User: My target is 5-(carboxyamino)imidazole ribonucleotide mutase from Pseudomonas: MITPTNALIVVLEKLGIPYEVKVVSAHRTPDLLFQYADEAESRGIEVIIAGAGGAAHLPGMCAAKTHLPVLGVPVQSSMLSGVDSLLSIVQMPAGIPVATLAIGKAGAINAALLSASILGAKHPQFHAVLKKFRAEQTDSVLDNPDPRIA
My starting nanobody is: DVQLVESGGGLVQPGGSLRLSCAASGRTDDSYVMGWFRQAPGKEREFVVAISKKRTIMDAVSLEGRFTISRDNAKNTVYLQINSLRPEDTAVYYCASLYLERDRKRGRWELDEYWGQGTLVTVSS

A model of the two together, with the target as the first chain:
Amino acid sequence: MITPTNALIVVLEKLGIPYEVKVVSAHRTPDLLFQYADEAESRGIEVIIAGAGGAAHLPGMCAAKTHLPVLGVPVQSSMLSGVDSLLSIVQMPAGIPVATLAIGKAGAINAALLSASILGAKHPQFHAVLKKFRAEQTDSVLDNPDPRIA
Amino acid sequence: DVQLVESGGGLVQPGGSLRLSCAASGRTDDSYVMGWFRQAPGKEREFVVAISKKRTIMDAVSLEGRFTISRDNAKNTVYLQINSLRPEDTAVYYCASLYLERDRKRGRWELDEYWGQGTLVTVSS
């Protein structure tokens, strides 16, 4: 039962991307969320990854308060297996985008990878580590065919 | 492969403390994330706390800071200090680790999780 946050952290650390984690409640602490989003750019943050489940307003609320790229990761819910989370995030009005990723662990992993792509435009080291990550994946396929099919 | 062995569980009184350990073996590389889950009788397994290779701590908000995790990379071991124990903390505590491994069927890299056998913590008068 690895959480999406755990999966995200694994890939961020593999890629060497500096990160911080903040837990907020959109419903109980909306002022804290807005302050975090509003201050993020001046604090040197370049990408925000926001995960939320259920009626997942957090990524959209964050995106409304910042010009930084916001990546939304829908978290799997008990009622609709995350489809409600996905629809709440992806159905943003025109003018306030959230780049929405897959539900759950796959989306969290891909959020880390997309962050490297975004950061790589300004920071060549992240472009390089992303290329290395993908090359290692390809080499594994080429070097280690499945022996059970022989 | 990876083997995780928990220890340190037992019977304690409310308000007491326990220190759980989880030793990992079978690999020379460090796992990226190690952590603790728990399962109370009749309930689903729930996340407690995790610590990354760079020592970032991820904890469940509902636990209100009573659970402290630390990591000794030289011993491949994580520790969970549980303070101010309450009867609702009674559960089997499982250690888990998360590695990057090849997908054996496709040759892709993937995140693999490994679990220990669990250690029982009972909080009662």
How does it sit?

Advisor: Nothing here is measured in a lab: the structures are computed, and each effect is judged from the predicted interface. Numbering is sequential along each chain, and mutations always refer to the binder.

The nanobody covers the target's first helix. Binder Tyr32, Val33, Leu98, Leu100 and Leu111 gather around target Val10. In CDR2, Ser52 and the backbone of Lys53 and Lys54 hydrogen-bond to target Glu13, while Thr56 bonds to target Tyr19. Framework aromatics meet the target's N-terminus, and CDR3's Trp109 reaches target Glu136 and Gln137.

User: With p.Asp59Ser, p.Leu98Trp and p.Leu111Ile, would you expect a stronger or weaker binder?

Advisor: Stronger, as predicted, so this becomes the best design so far. Ile111 keeps leucine's packing on target Ala7, Val10 and Ile109, adding a backbone hydrogen bond to target Lys105. Trp98 retains target Ile2 but gives up Asn6 and Val10. Position 59 has no steady contact either way. No single mutation can take the credit.

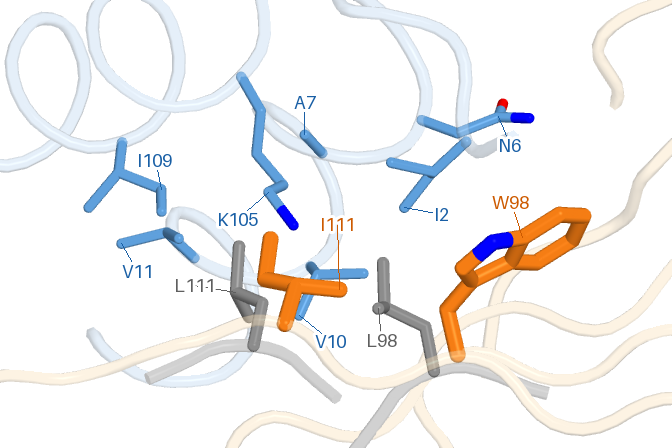
Mutations p.Leu111Ile and p.Leu98Trp near target Ile2, Val10 and Ile109, with old side chains gray, new ones orange and target residues blue. Throughout, dashed lines are the polar contacts of just the one model drawn; some don't hold up in repeat predictions, and the text doesn't count them.

User: Next, p.Thr56Phe: good idea or bad idea for binding?

Advisor: Bad idea; predicted binding drops. Phenylalanine lies against target Ile9, Tyr19 and Val21, but lacks the hydroxyl for threonine's hydrogen bond to Tyr19. Binder Met58 also loses target Ile9. The extra hydrophobic surface apparently cannot repay those losses.

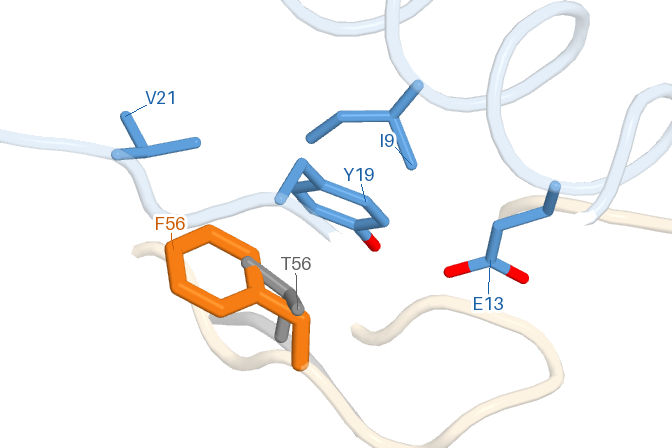
Mutation p.Thr56Phe beside target Ile9, Tyr19 and Val21.

User: Does combining p.Thr56Arg, p.Gly107Asp and p.Arg108Lys strengthen or weaken the complex?

Advisor: It weakens the predicted complex greatly, leaving no reliable placement. Thr56 had bonded to target Tyr19, whereas positions 107 and 108 only grazed target Gln137. A long, charged arginine may fit poorly at 56, but the effects cannot be separated.

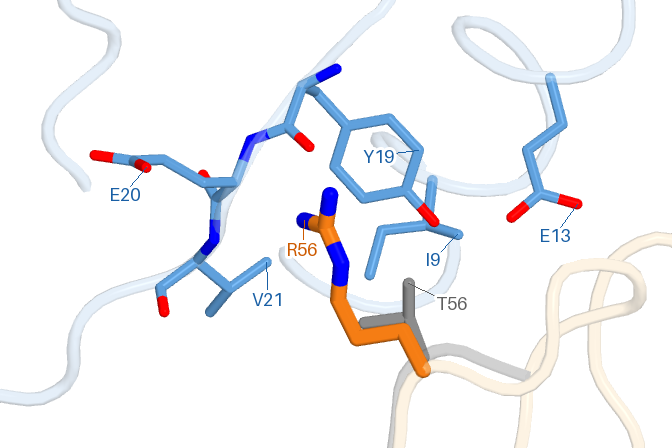
Mutation p.Thr56Arg, overlaid on the earlier pose, near target Glu13, Tyr19 and Val21.

User: Would p.Leu100Gly with p.Arg108Tyr make a stronger or weaker binder?

Advisor: Stronger in the prediction, and both carry forward. Gly100 mostly gives up leucine's contact with target Lys14, and Tyr108 skims target Gln137 as arginine did. Binder Arg102 and Ile111 lose their hydrogen bonds to target Ser140 and Lys105. These contacts don't explain the gain; perhaps CDR3 settles more comfortably.

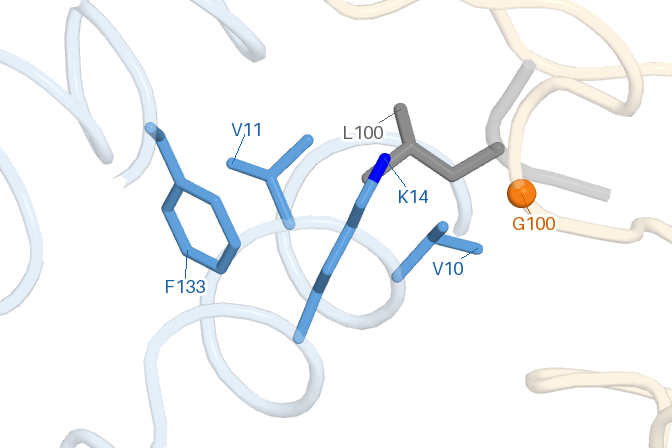
Mutation p.Leu100Gly near target Val10, Lys14 and Phe133.

User: How about p.Tyr32Phe, p.Trp98Ser and p.Ile111Val: good or bad for binding?

Advisor: Bad; predicted affinity falls steeply. Tyr32 rested on target Val10, Glu13 and Lys14, while phenylalanine only brushes Val10. Both Ser98 and Val111 lose target Ile2, and Val111 also loses Val10. Thinner coverage of this hydrophobic surface is a plausible cause.

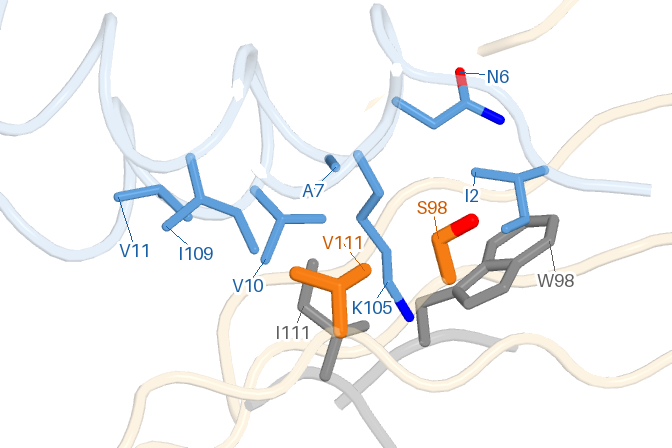
Mutations p.Ile111Val and p.Trp98Ser around target Ile2, Ala7 and Val10.

User: Do p.Gly107Arg, p.Tyr108Asp and p.Ile111Leu together strengthen or weaken the complex?

Advisor: They weaken it severely in the prediction, and the binder's position becomes uncertain. Two charges enter a stretch that hardly met target Gln137, while leucine reshapes the side chain against target Ile2, Ala7, Val10 and Ile109. Any of them could be responsible.

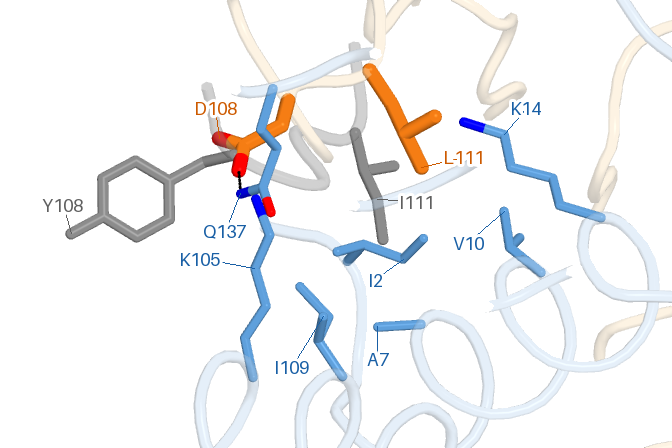
Mutations p.Ile111Leu and p.Tyr108Asp with target Val10, Ile109 and Gln137.

User: With p.Tyr32Arg alone, would you call the binder stronger or weaker?

Advisor: Weaker, by prediction. Arginine still touches target Val10 and Glu13 but loses Lys14, even though binder Asp30 gains a salt bridge to that lysine. An aromatic ring probably lies along lysine's hydrocarbon stem better than another positive side chain does.

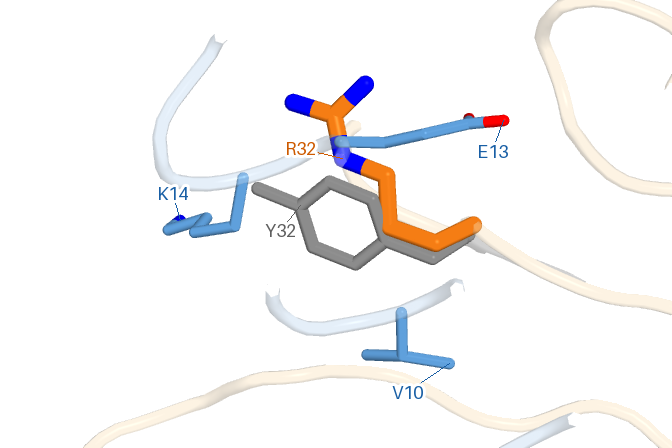
Mutation p.Tyr32Arg against target Val10, Glu13 and Lys14.

User: And p.Lys53Asp plus p.Ile111Leu: good idea or bad?

Advisor: Bad; expected binding drops sharply, with no dependable pose. Binder Lys53 bonded through its backbone to target Glu13, which aspartate might repel. Leucine at 111 served in the starting design, but both candidates restoring it fare poorly alongside other mutations, so its share is unclear.

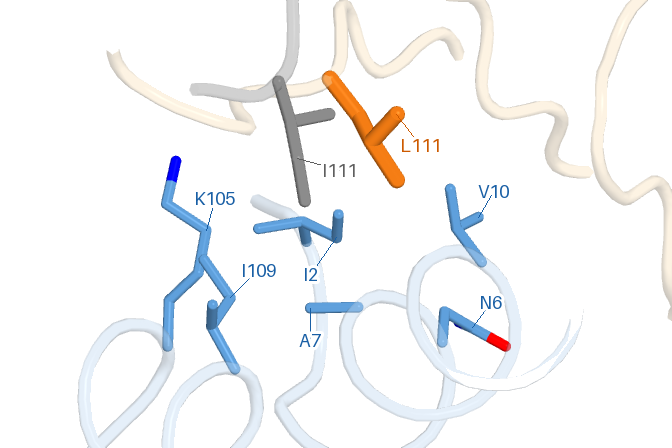
Mutation p.Ile111Leu among target Ile2, Ala7, Val10 and Ile109.

User: Does p.Arg104Asn strengthen or weaken the complex?

Advisor: It does neither in the prediction, so the best design so far stands. Arginine only grazed target Phe133, Glu136 and Ser140. Asparagine makes a backbone hydrogen bond to Ser140, while binder Ile111 loses target Ile109. Small gains and losses may cancel.

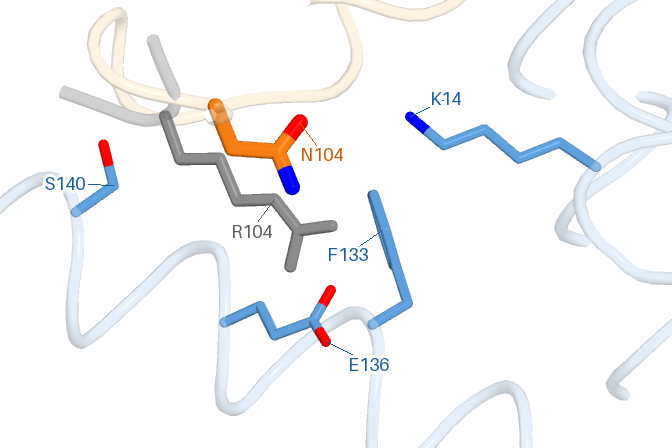
Mutation p.Arg104Asn near target Phe133, Glu136 and Ser140.

User: If I made p.Tyr32Phe, p.Ser52Arg and p.Gly107Glu, would binding be stronger or weaker?

Advisor: Much weaker, as modelled. Arg52 replaces serine's hydrogen bond to target Glu13 with a salt bridge, but the pose shifts. Phe32 and Glu107 have no lasting contact, and binder Val33 leaves target Asn6 and Val10. One attractive charge pair apparently cannot make up for that lost packing.

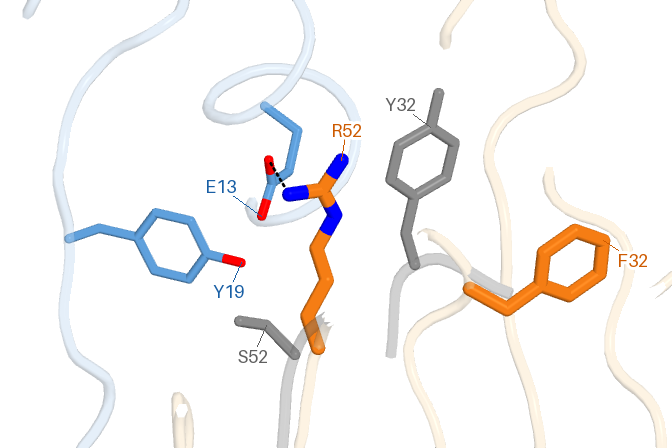
Mutations p.Ser52Arg and p.Tyr32Phe near target Glu13 and Tyr19, with the old binder overlaid on the new pose.

User: What about p.Lys105His: good or bad for binding?

Advisor: Bad; predicted affinity drops a long way. Binder Lys105 made a backbone hydrogen bond to target Ser140, whereas histidine leans on target Asn144. Binder Tyr32 also loses target Val10, Glu13 and Lys14, suggesting that a CDR3 change can unsettle CDR1.

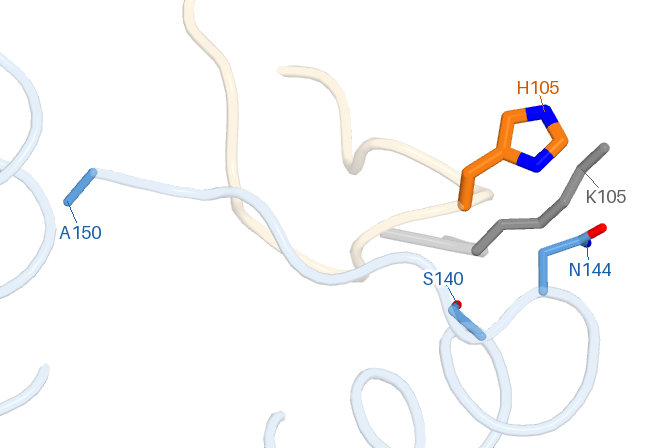
Mutation p.Lys105His beside target Ser140, Asn144 and Ala150.

User: Do p.Thr56Gln, p.Glu101Asp and p.Gly107Ala strengthen or weaken the complex?

Advisor: They weaken the predicted complex drastically, and no convincing arrangement emerges. Thr56 bonded to target Tyr19, and Glu101 formed a salt bridge with target Lys14. Longer glutamine and shorter aspartate may miss those partners, while alanine may restrict a backbone that glycine left flexible.

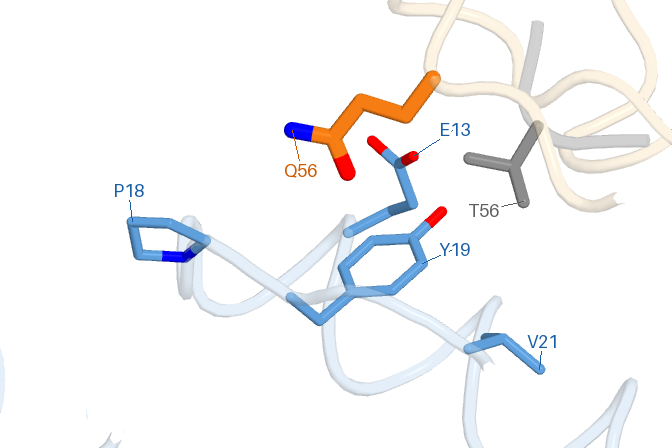
Mutation p.Thr56Gln near target Glu13, Tyr19 and Val21.

User: Would p.Val33Ile give a stronger or weaker binder?

Advisor: Far weaker in the prediction, with no trustworthy pose. Valine sat against target Asn6 and Val10. Isoleucine adds just one carbon, which suggests a tight fit against the helix with no room to spare.

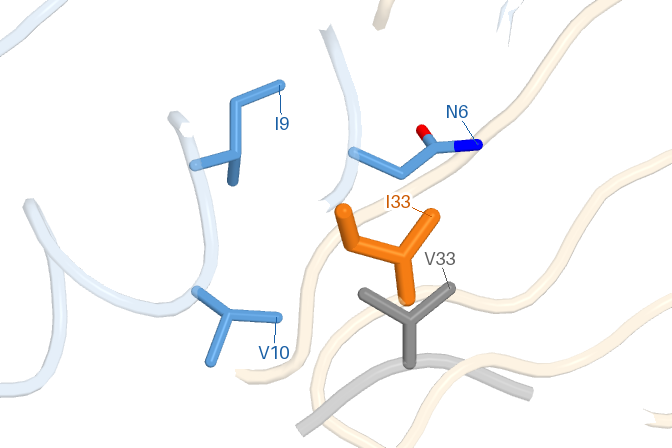
Mutation p.Val33Ile facing target Asn6, Ile9 and Val10.

User: Now p.Ile111Val by itself: good idea or bad?

Advisor: Bad; computed binding declines. Valine keeps target Ala7, Val10 and Ile109 and gains a backbone hydrogen bond to target Lys105, but no longer reaches target Ile2. Binder Glu113 also loses its bond to Ile2's backbone. Isoleucine's extra carbon seems to help hold the target's N-terminus.

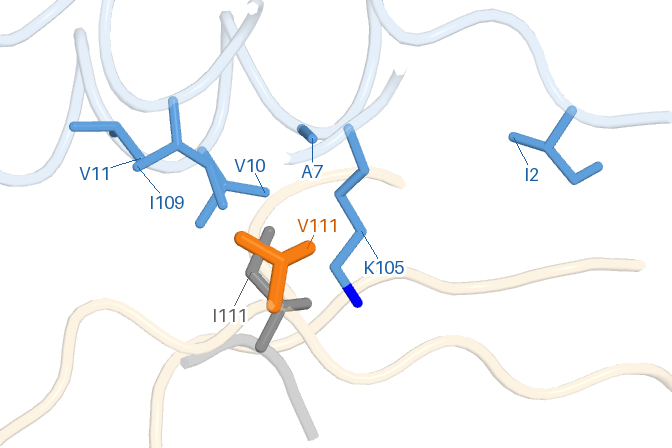
Mutation p.Ile111Val among target Ile2, Ala7, Val10 and Ile109.

User: Does p.Tyr32Leu with p.Arg104Glu strengthen or weaken the complex?

Advisor: The pair weakens it heavily in the prediction, leaving the placement unresolved. Leucine removes the ring spanning target Val10, Glu13 and Lys14, and glutamate brings negative charge near target Glu136. Position 104 tolerated asparagine, but that doesn't clear glutamate.

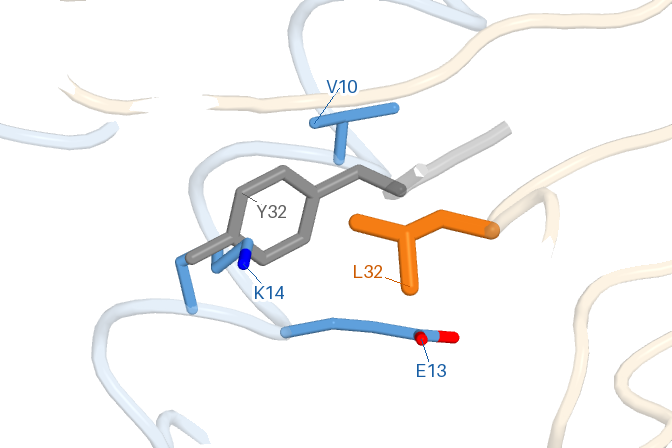
Mutation p.Tyr32Leu by target Val10, Glu13 and Lys14.

User: With p.Met58Val, would you expect a stronger or weaker binder?

Advisor: Stronger, as predicted, and it is kept. Valine holds on to target Thr5 while giving up methionine's contact with target Ile9, and binder Gly107 gains a backbone hydrogen bond to target Ser140. A compact side chain may let the whole binder seat better.

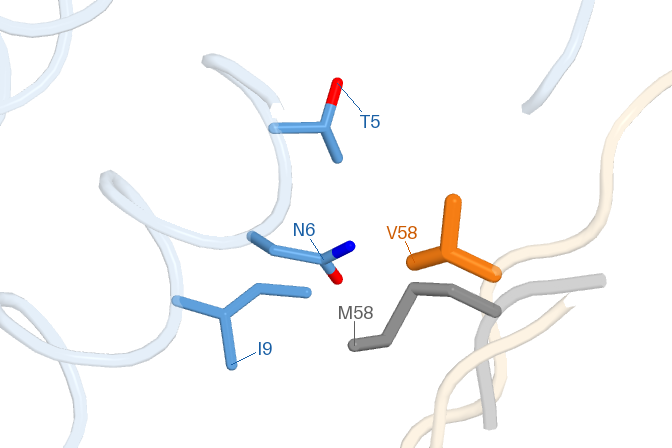
Mutation p.Met58Val near target Thr5, Asn6 and Ile9.

User: Which design comes out best overall?

Advisor: That last candidate: DVQLVESGGGLVQPGGSLRLSCAASGRTDDSYVMGWFRQAPGKEREFVVAISKKRTIVSAVSLEGRFTISRDNAKNTVYLQINSLRPEDTAVYYCASWYGERDRKRGYWEIDEYWGQGTLVTVSS
It carries p.Met58Val, p.Asp59Ser, p.Leu98Trp, p.Leu100Gly, p.Arg108Tyr and p.Leu111Ile. It is predicted to bind far better than the starting design, with a confidently modelled interface.

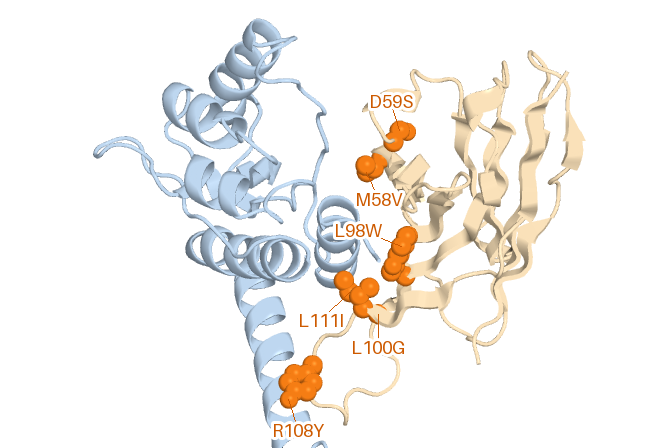
The whole final complex, with the target pale blue, the binder pale orange and side chains differing from the start as orange spheres.

User: So what does this target want from a binder?

Advisor: The predictions favor closely fitted hydrophobic coverage of the target's first helix and N-terminus. On the binder, that means tyrosine at 32 across target Val10, Glu13 and Lys14, valine at 33 and 58, and isoleucine at 111 reaching target Ile2, Ala7, Val10 and Ile109. Binder Trp98 also covers target Ile2, though its benefit is never isolated.

They also favor small hydroxyl side chains at binder 52 and 56, bonding to target Glu13 and Tyr19. In CDR3, the backbone of 104 through 107 bonds to target Ser140, with lysine preferred over histidine at 105.

They argue against enlarging 33, shortening 111, or replacing Tyr32 or Thr56. Every candidate replacing Gly107 also fares badly, though always with other mutations. More contact alone is no guide here: Phe56 touches more of the target and lowers predicted affinity, while Val58 touches less and raises it.